Engineer: The target is a cupin from Natrinema: MRYSVVDPGDLERVDERPCDLRRLSDAAGMENVAINRFDAEPGEQLPLAYHSHETQEEVFVVLSGTLHVETPDEEFTVPQGSLFAVEPGAPQRAYNPDDADDSVSVIAVGAPAVDGDAVPYEPEE

The starting binder is a nanobody: EVQLVESGGGTVQPGGSLRLSCEVSGTIVRIAGYGWDRQAPGKQRELVATITDDGWTWYADSVKGRFAISRDKDKNTVYLEMNNLKPEDTAVYYCDVYGFRSVGDSERLSWGQGTQVTVSS

Computed backbone of the complex, before any changes:
Amino acid sequence: MRYSVVDPGDLERVDERPCDLRRLSDAAGMENVAINRFDAEPGEQLPLAYHSHETQEEVFVVLSGTLHVETPDEEFTVPQGSLFAVEPGAPQRAYNPDDADDSVSVIAVGAPAVDGDAVPYEPEE
Amino acid sequence: EVQLVESGGGTVQPGGSLRLSCEVSGTIVRIAGYGWDRQAPGKQRELVATITDDGWTWYADSVKGRFAISRDKDKNTVYLEMNNLKPEDTAVYYCDVYGFRSVGDSERLSWGQGTQVTVSS
Repeated sequence: MRYSVVDPGDLERVDERPCDLRRLSDAAGMENVAINRFDAEPGEQLPLAYHSHETQEEVFVVLSGTLHVETPDEEFTVPQGSLFAVEPGAPQRAYNPDDADDSVSVIAVGAPAVDGDAVPYEPEE
Repeated sequence: EVQLVESGGGTVQPGGSLRLSCEVSGTIVRIAGYGWDRQAPGKQRELVATITDDGWTWYADSVKGRFAISRDKDKNTVYLEMNNLKPEDTAVYYCDVYGFRSVGDSERLSWGQGTQVTVSS
């Protein structure tokens, strides 16, 4: 299949996730990039855990709302229309805070598409 | 390989309490988090609560305020404390472990055989 259009609204929510996740690149049959749509209500986080990837670059493109990203060094806020980029080895946790006014919608892209390259990050207490 | 053994299920009256336990054993690498889901007869399996490896918790609206998930790292055990139980909480409860996938995604790596919770008058 040379071309495809994937509408997140036509996809089922991925099971066992607190945040609404739709797998766009899987639906499009892509193998070299991972592309996911996230919609997080106030208080939800995008990943299950604080982590880093050994080889994968990640970007988060904010479609609506404001994305918050916790890192070991500082907190970032990423407004609608902006992109947050994560180099391999950099830990992060993207989320929508409890006191947010609206949900946040994000397109997340990772390359190369790899499984099992993530390493949990345990912050110092 | 990760193995999970649930326990603590049983029959209680409405308003009662139960504490589920999930002992996690085997090779425990690259785990993003833990969860409990449940399946009532004739219904879809639904996520009830999750706890990340770093301690962040989430609850489904139907159980928020009544259920509490926790983890004992020393014992490699995940708990679900269930209070003010209702007949609609009747289900088989499964403990899950989650691994990371690309780009904020996760995948369920394994789950146990389940423990039955029955809330009846």

Analyst: All structures and changes in binding here are predictions, not measurements.

Engineer: Numbering each chain sequentially, what's the likely effect of mutating the binder's phenylalanine 100 to tyrosine?

Analyst: A predicted loss in binding. In the CDR3 loop, Phe100 rests against the target's Ala49, His51, Ala118 and Pro120. There may be no room for an added hydroxyl, but this design cannot be placed reliably, so that is a guess. The starting binder remains our reference.

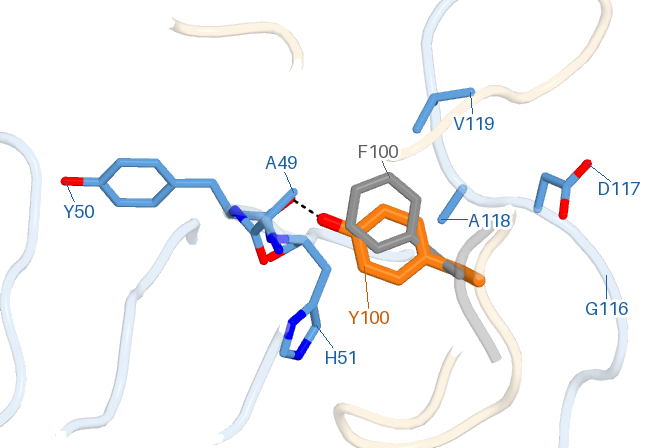
Phenylalanine 100 to tyrosine, with the old side chain gray, the new one orange, and target residues including Ala49, His51 and Ala118 blue. Here and below, any dashes link polar atoms that lie close in one sampled model; only those that persist from model to model count as bonds in the text.

Engineer: Does aspartate 53 to glycine give better predicted affinity than the reference has?

Analyst: No, about equal predicted affinity. Asp53, in CDR2, sits near the target's similarly negative Glu122. Glycine removes that charge but only grazes target Ala49, perhaps offering too little in return. The mutation is dropped.

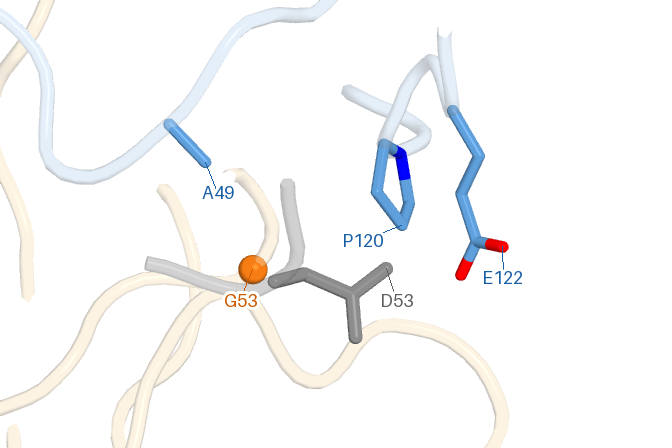
Aspartate 53 to glycine, beside target Ala49, Pro120 and Glu122.

Engineer: Is valine 103 to alanine an upgrade for binding?

Analyst: Yes, a large predicted upgrade, and it becomes the reference. This CDR3 residue still nestles against target Ala34, Ala108 and Val109, with its backbone hydrogen-bonded to Asn36 and Gln56, but no longer reaches Gly110. The smaller side chain probably seats better against these strands. Contacts also shift elsewhere, with binder Thr50 now meeting target Pro18.

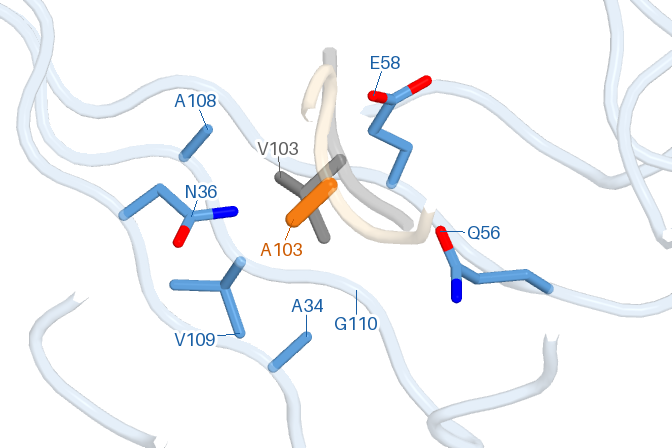
Valine 103 to alanine, among target Ala34, Ala108, Val109 and Gly110.

Engineer: What's the likely effect of tryptophan 58 to glutamine?

Analyst: A predicted drop in binding. Either residue at this CDR2 position touches target Pro18, but glutamine lacks the broad aromatic face that suits a proline ring, which may explain the loss. Binder Thr50 also leaves Pro18, and binder Leu47 leaves target Arg17.

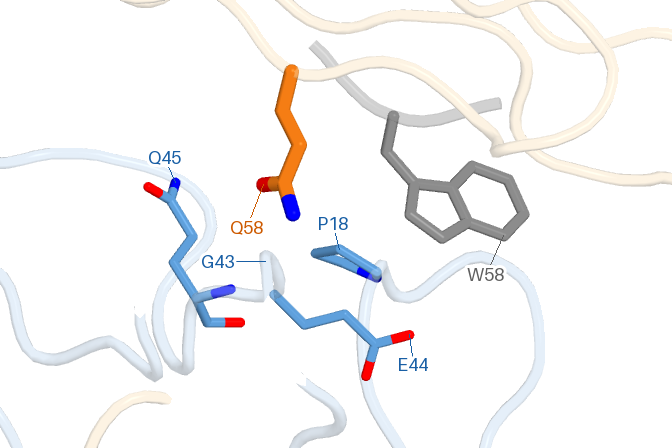
Tryptophan 58 to glutamine, with target Pro18, Glu44 and Gln45.

Engineer: Does phenylalanine 100 to isoleucine improve on the reference's computed affinity?

Analyst: Yes, better predicted affinity, so it is carried forward. Isoleucine keeps the contacts with target Ala49, His51 and Ala118 and gives up Pro120. A compact hydrophobic group may fit better than either aromatic ring. The contacts don't fully explain the gain, since binder Arg101 also loses its salt bridge to target Asp26.

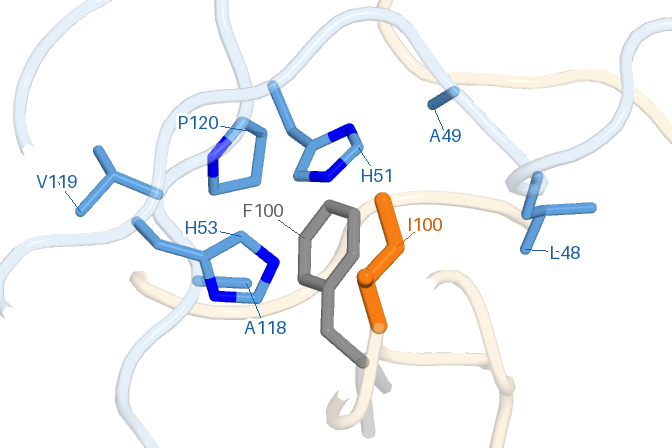
Phenylalanine 100 to isoleucine, near target Ala49, His51, Ala118 and Pro120.

Engineer: Is the binder's arginine 108 to histidine an upgrade?

Analyst: No, it's a predicted downgrade. This CDR3 arginine forms a salt bridge with target Glu16. Histidine, shorter and mostly uncharged, hardly reaches that glutamate, and losing the charge pair is the probable cost.

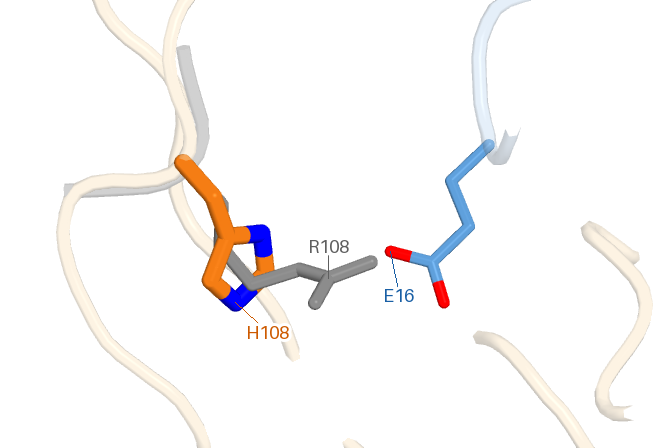
Arginine 108 to histidine, opposite target Glu16.

Engineer: What should we expect from aspartate 54 to asparagine?

Analyst: A large predicted loss in binding. Asp54, in CDR2, lies against target Ala49 and Tyr50 and hydrogen-bonds to the Tyr50 backbone. Asparagine bonds to target Gln45 instead, and binder Arg108 loses its salt bridge. Despite the similar shape, an amide seems unable to replace the carboxylate as an anchor on this loop.

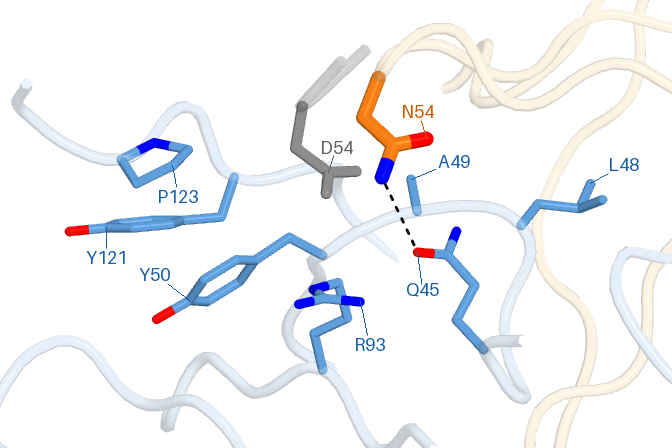
Aspartate 54 to asparagine, with target Gln45, Ala49 and Tyr50.

Engineer: Is isoleucine 31 to arginine expected to give better affinity?

Analyst: No, far poorer predicted affinity. Ile31, in CDR1, only brushes target Pro120, and the arginine design has no trustworthy bound structure. A long, charged side chain might crowd the interface or disturb its own loop, but the contacts cannot say.

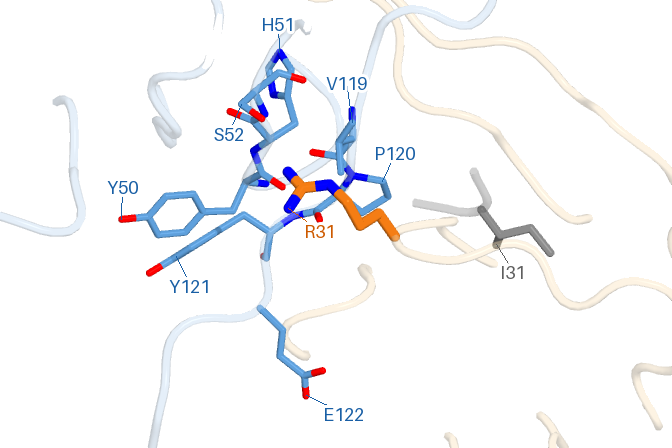
Isoleucine 31 to arginine, overlaid on the earlier design's pose near target Tyr50, Pro120 and Glu122.

Engineer: Is tryptophan 58 to leucine an upgrade over the reference?

Analyst: No, it's a large predicted downgrade. Leucine contacts target Glu16 instead of Pro18, and the binder's framework Leu47 comes away from target Arg17 and Pro18. New contacts elsewhere apparently don't compensate. Together with the glutamine design, this suggests that tryptophan's size and flat ring matter beyond hydrophobicity alone.

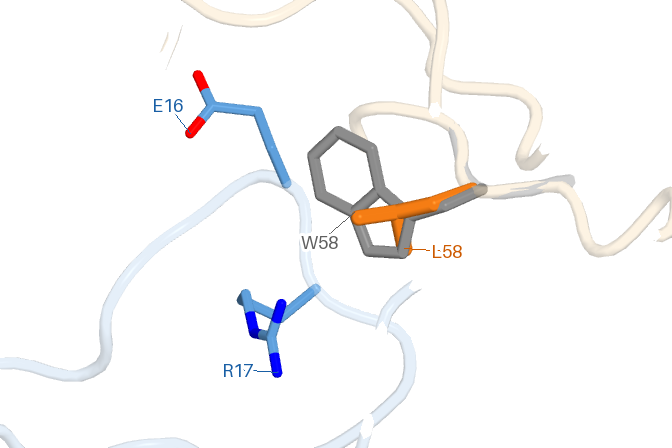
Tryptophan 58 to leucine, with the old binder overlaid on the new pose near target Glu16 and Arg17.

Engineer: What's the likely effect of aspartate 53 to proline?

Analyst: A gain in binding is expected, making this the new reference. Where aspartate put a like charge near target Glu122, proline rests against it. Glycine removed the charge without benefit, so the gain plausibly involves the ring's contact or a stiffer CDR2.

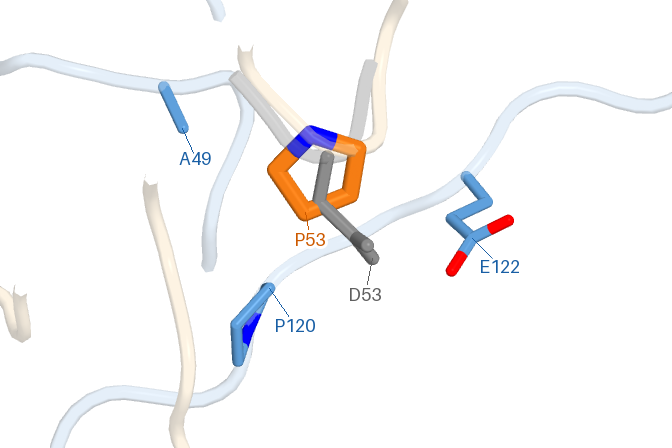
Aspartate 53 to proline, beside target Ala49, Pro120 and Glu122.

Engineer: Does serine 106 to tyrosine give better predicted affinity than the reference has?

Analyst: No, much poorer computed affinity. Ser106, in CDR3, hydrogen-bonds to target Arg17 and touches Leu48. Tyrosine reaches further, to target Val14, Asp15, Pro18 and Leu21, but binder Gly104 loses its bond to Arg17 and binder Leu47 leaves Pro18. The bulky ring appears to gain contacts by displacing more useful ones.

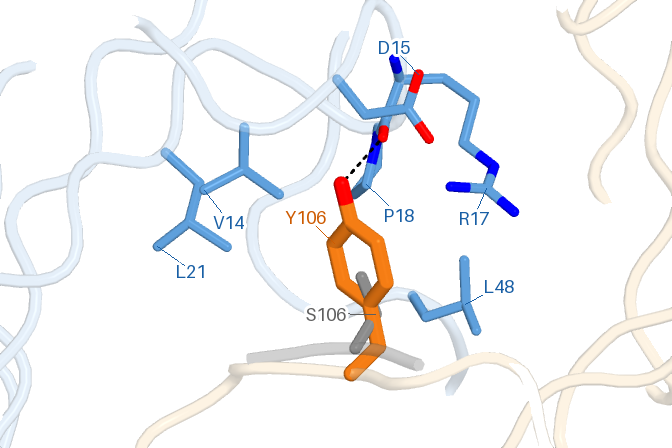
Serine 106 to tyrosine, among target Val14, Arg17, Pro18 and Leu21.

Engineer: Is the binder's arginine 108 to lysine an upgrade?

Analyst: No, it's predicted to be a sideways move, so arginine stays. Lysine preserves the salt bridge to target Glu16. Set beside histidine, this suggests that a long, positive side chain is what counts.

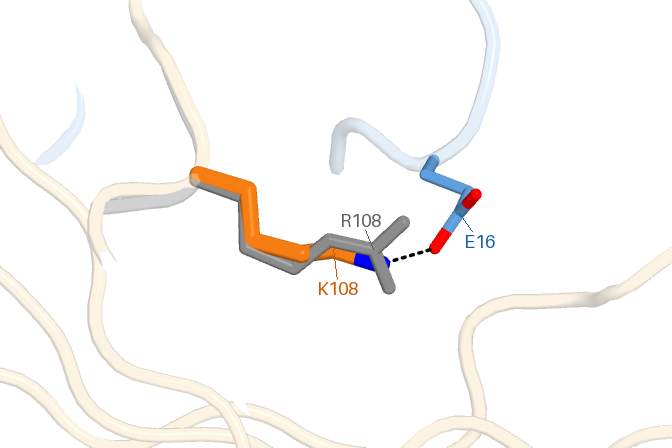
Arginine 108 to lysine, opposite target Glu16.

Engineer: What's the likely effect of aspartate 54 to phenylalanine?

Analyst: A large drop in predicted binding. Phenylalanine lies against target Tyr50 and Pro123, but its ring cannot make aspartate's hydrogen bond to the Tyr50 backbone. Asparagine lost that bond too, pointing to a polar interaction that hydrophobic contact doesn't replace.

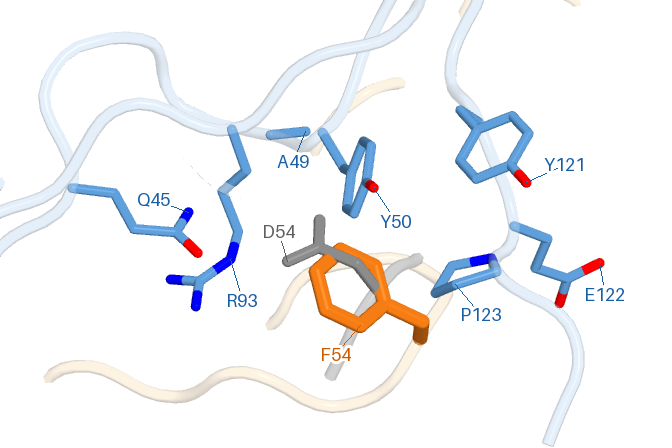
Aspartate 54 to phenylalanine, near target Tyr50 and Pro123.

Engineer: Does alanine 103 to threonine improve affinity?

Analyst: No, affinity is expected to be far poorer. Threonine keeps alanine's nonpolar contacts and still bonds to target Asn36 and Gln56, but extends to Gly110, as valine did. Binder Leu47 also loses target Arg17 and Pro18. Both branched side chains seem too big for this spot.

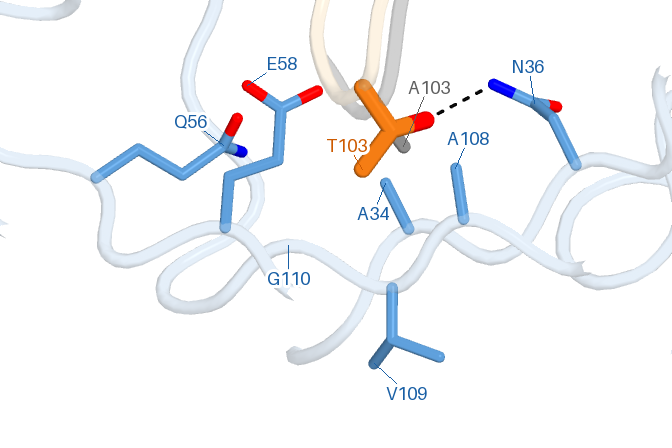
Alanine 103 to threonine, among target Ala34, Asn36, Gln56 and Gly110.

Engineer: Is glycine 104 to serine an upgrade for binding?

Analyst: No, it's a steep predicted downgrade. In CDR3, the Gly104 backbone hydrogen-bonds to target Arg17 and Glu58. Serine keeps those bonds, adds a side-chain bond to Glu58 and touches target Phe38 and Pro47. Yet binder Pro53 and Asp54 lose their hold on target Glu122 and Tyr50, so making room for serine may shift CDR2 away.

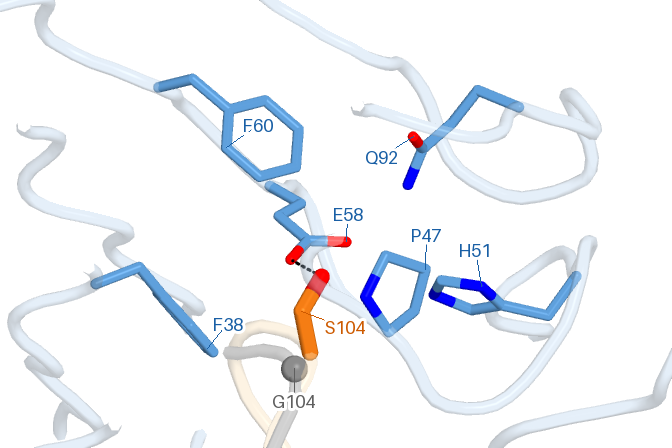
Glycine 104 to serine, with target Phe38, Pro47 and Glu58.

Engineer: Which design is best overall?

Analyst: The one combining valine 103 to alanine, phenylalanine 100 to isoleucine and aspartate 53 to proline. It is predicted to bind far better than the starting nanobody, and its interface is modelled with confidence.

Its sequence is: EVQLVESGGGTVQPGGSLRLSCEVSGTIVRIAGYGWDRQAPGKQRELVATITPDGWTWYADSVKGRFAISRDKDKNTVYLEMNNLKPEDTAVYYCDVYGIRSAGDSERLSWGQGTQVTVSS

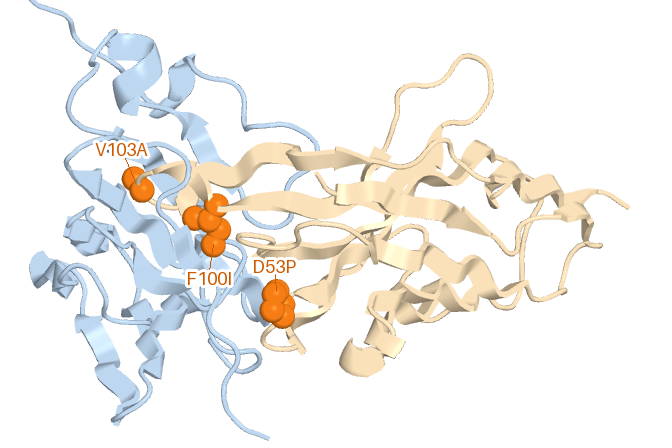
The final complex, with the target pale blue, the binder pale orange and the side chains that differ from the start as orange spheres.

Engineer: What does this target want from a binder?

Analyst: The predictions favor a compact CDR3 whose backbone hydrogen-bonds to target Arg17, Asn36, Gln56 and Glu58. On the binder, that means alanine at 103, glycine at 104 and a small polar serine at 106. They also favor aliphatic isoleucine at 100, and arginine or lysine at 108 to pair with target Glu16.

In CDR2, they favor proline at 53 against target Glu122, aspartate at 54 bonded to the target's Tyr50 backbone, and tryptophan at 58 on target Pro18, which the binder's framework Leu47 also covers.

They disfavor added bulk at binder positions 103, 104 and 106, tyrosine at 100, arginine at 31, histidine at 108, and the replacements tried for Asp54 and Trp58. Extra contacts at one residue are a poor guide when they come at the expense of anchors elsewhere.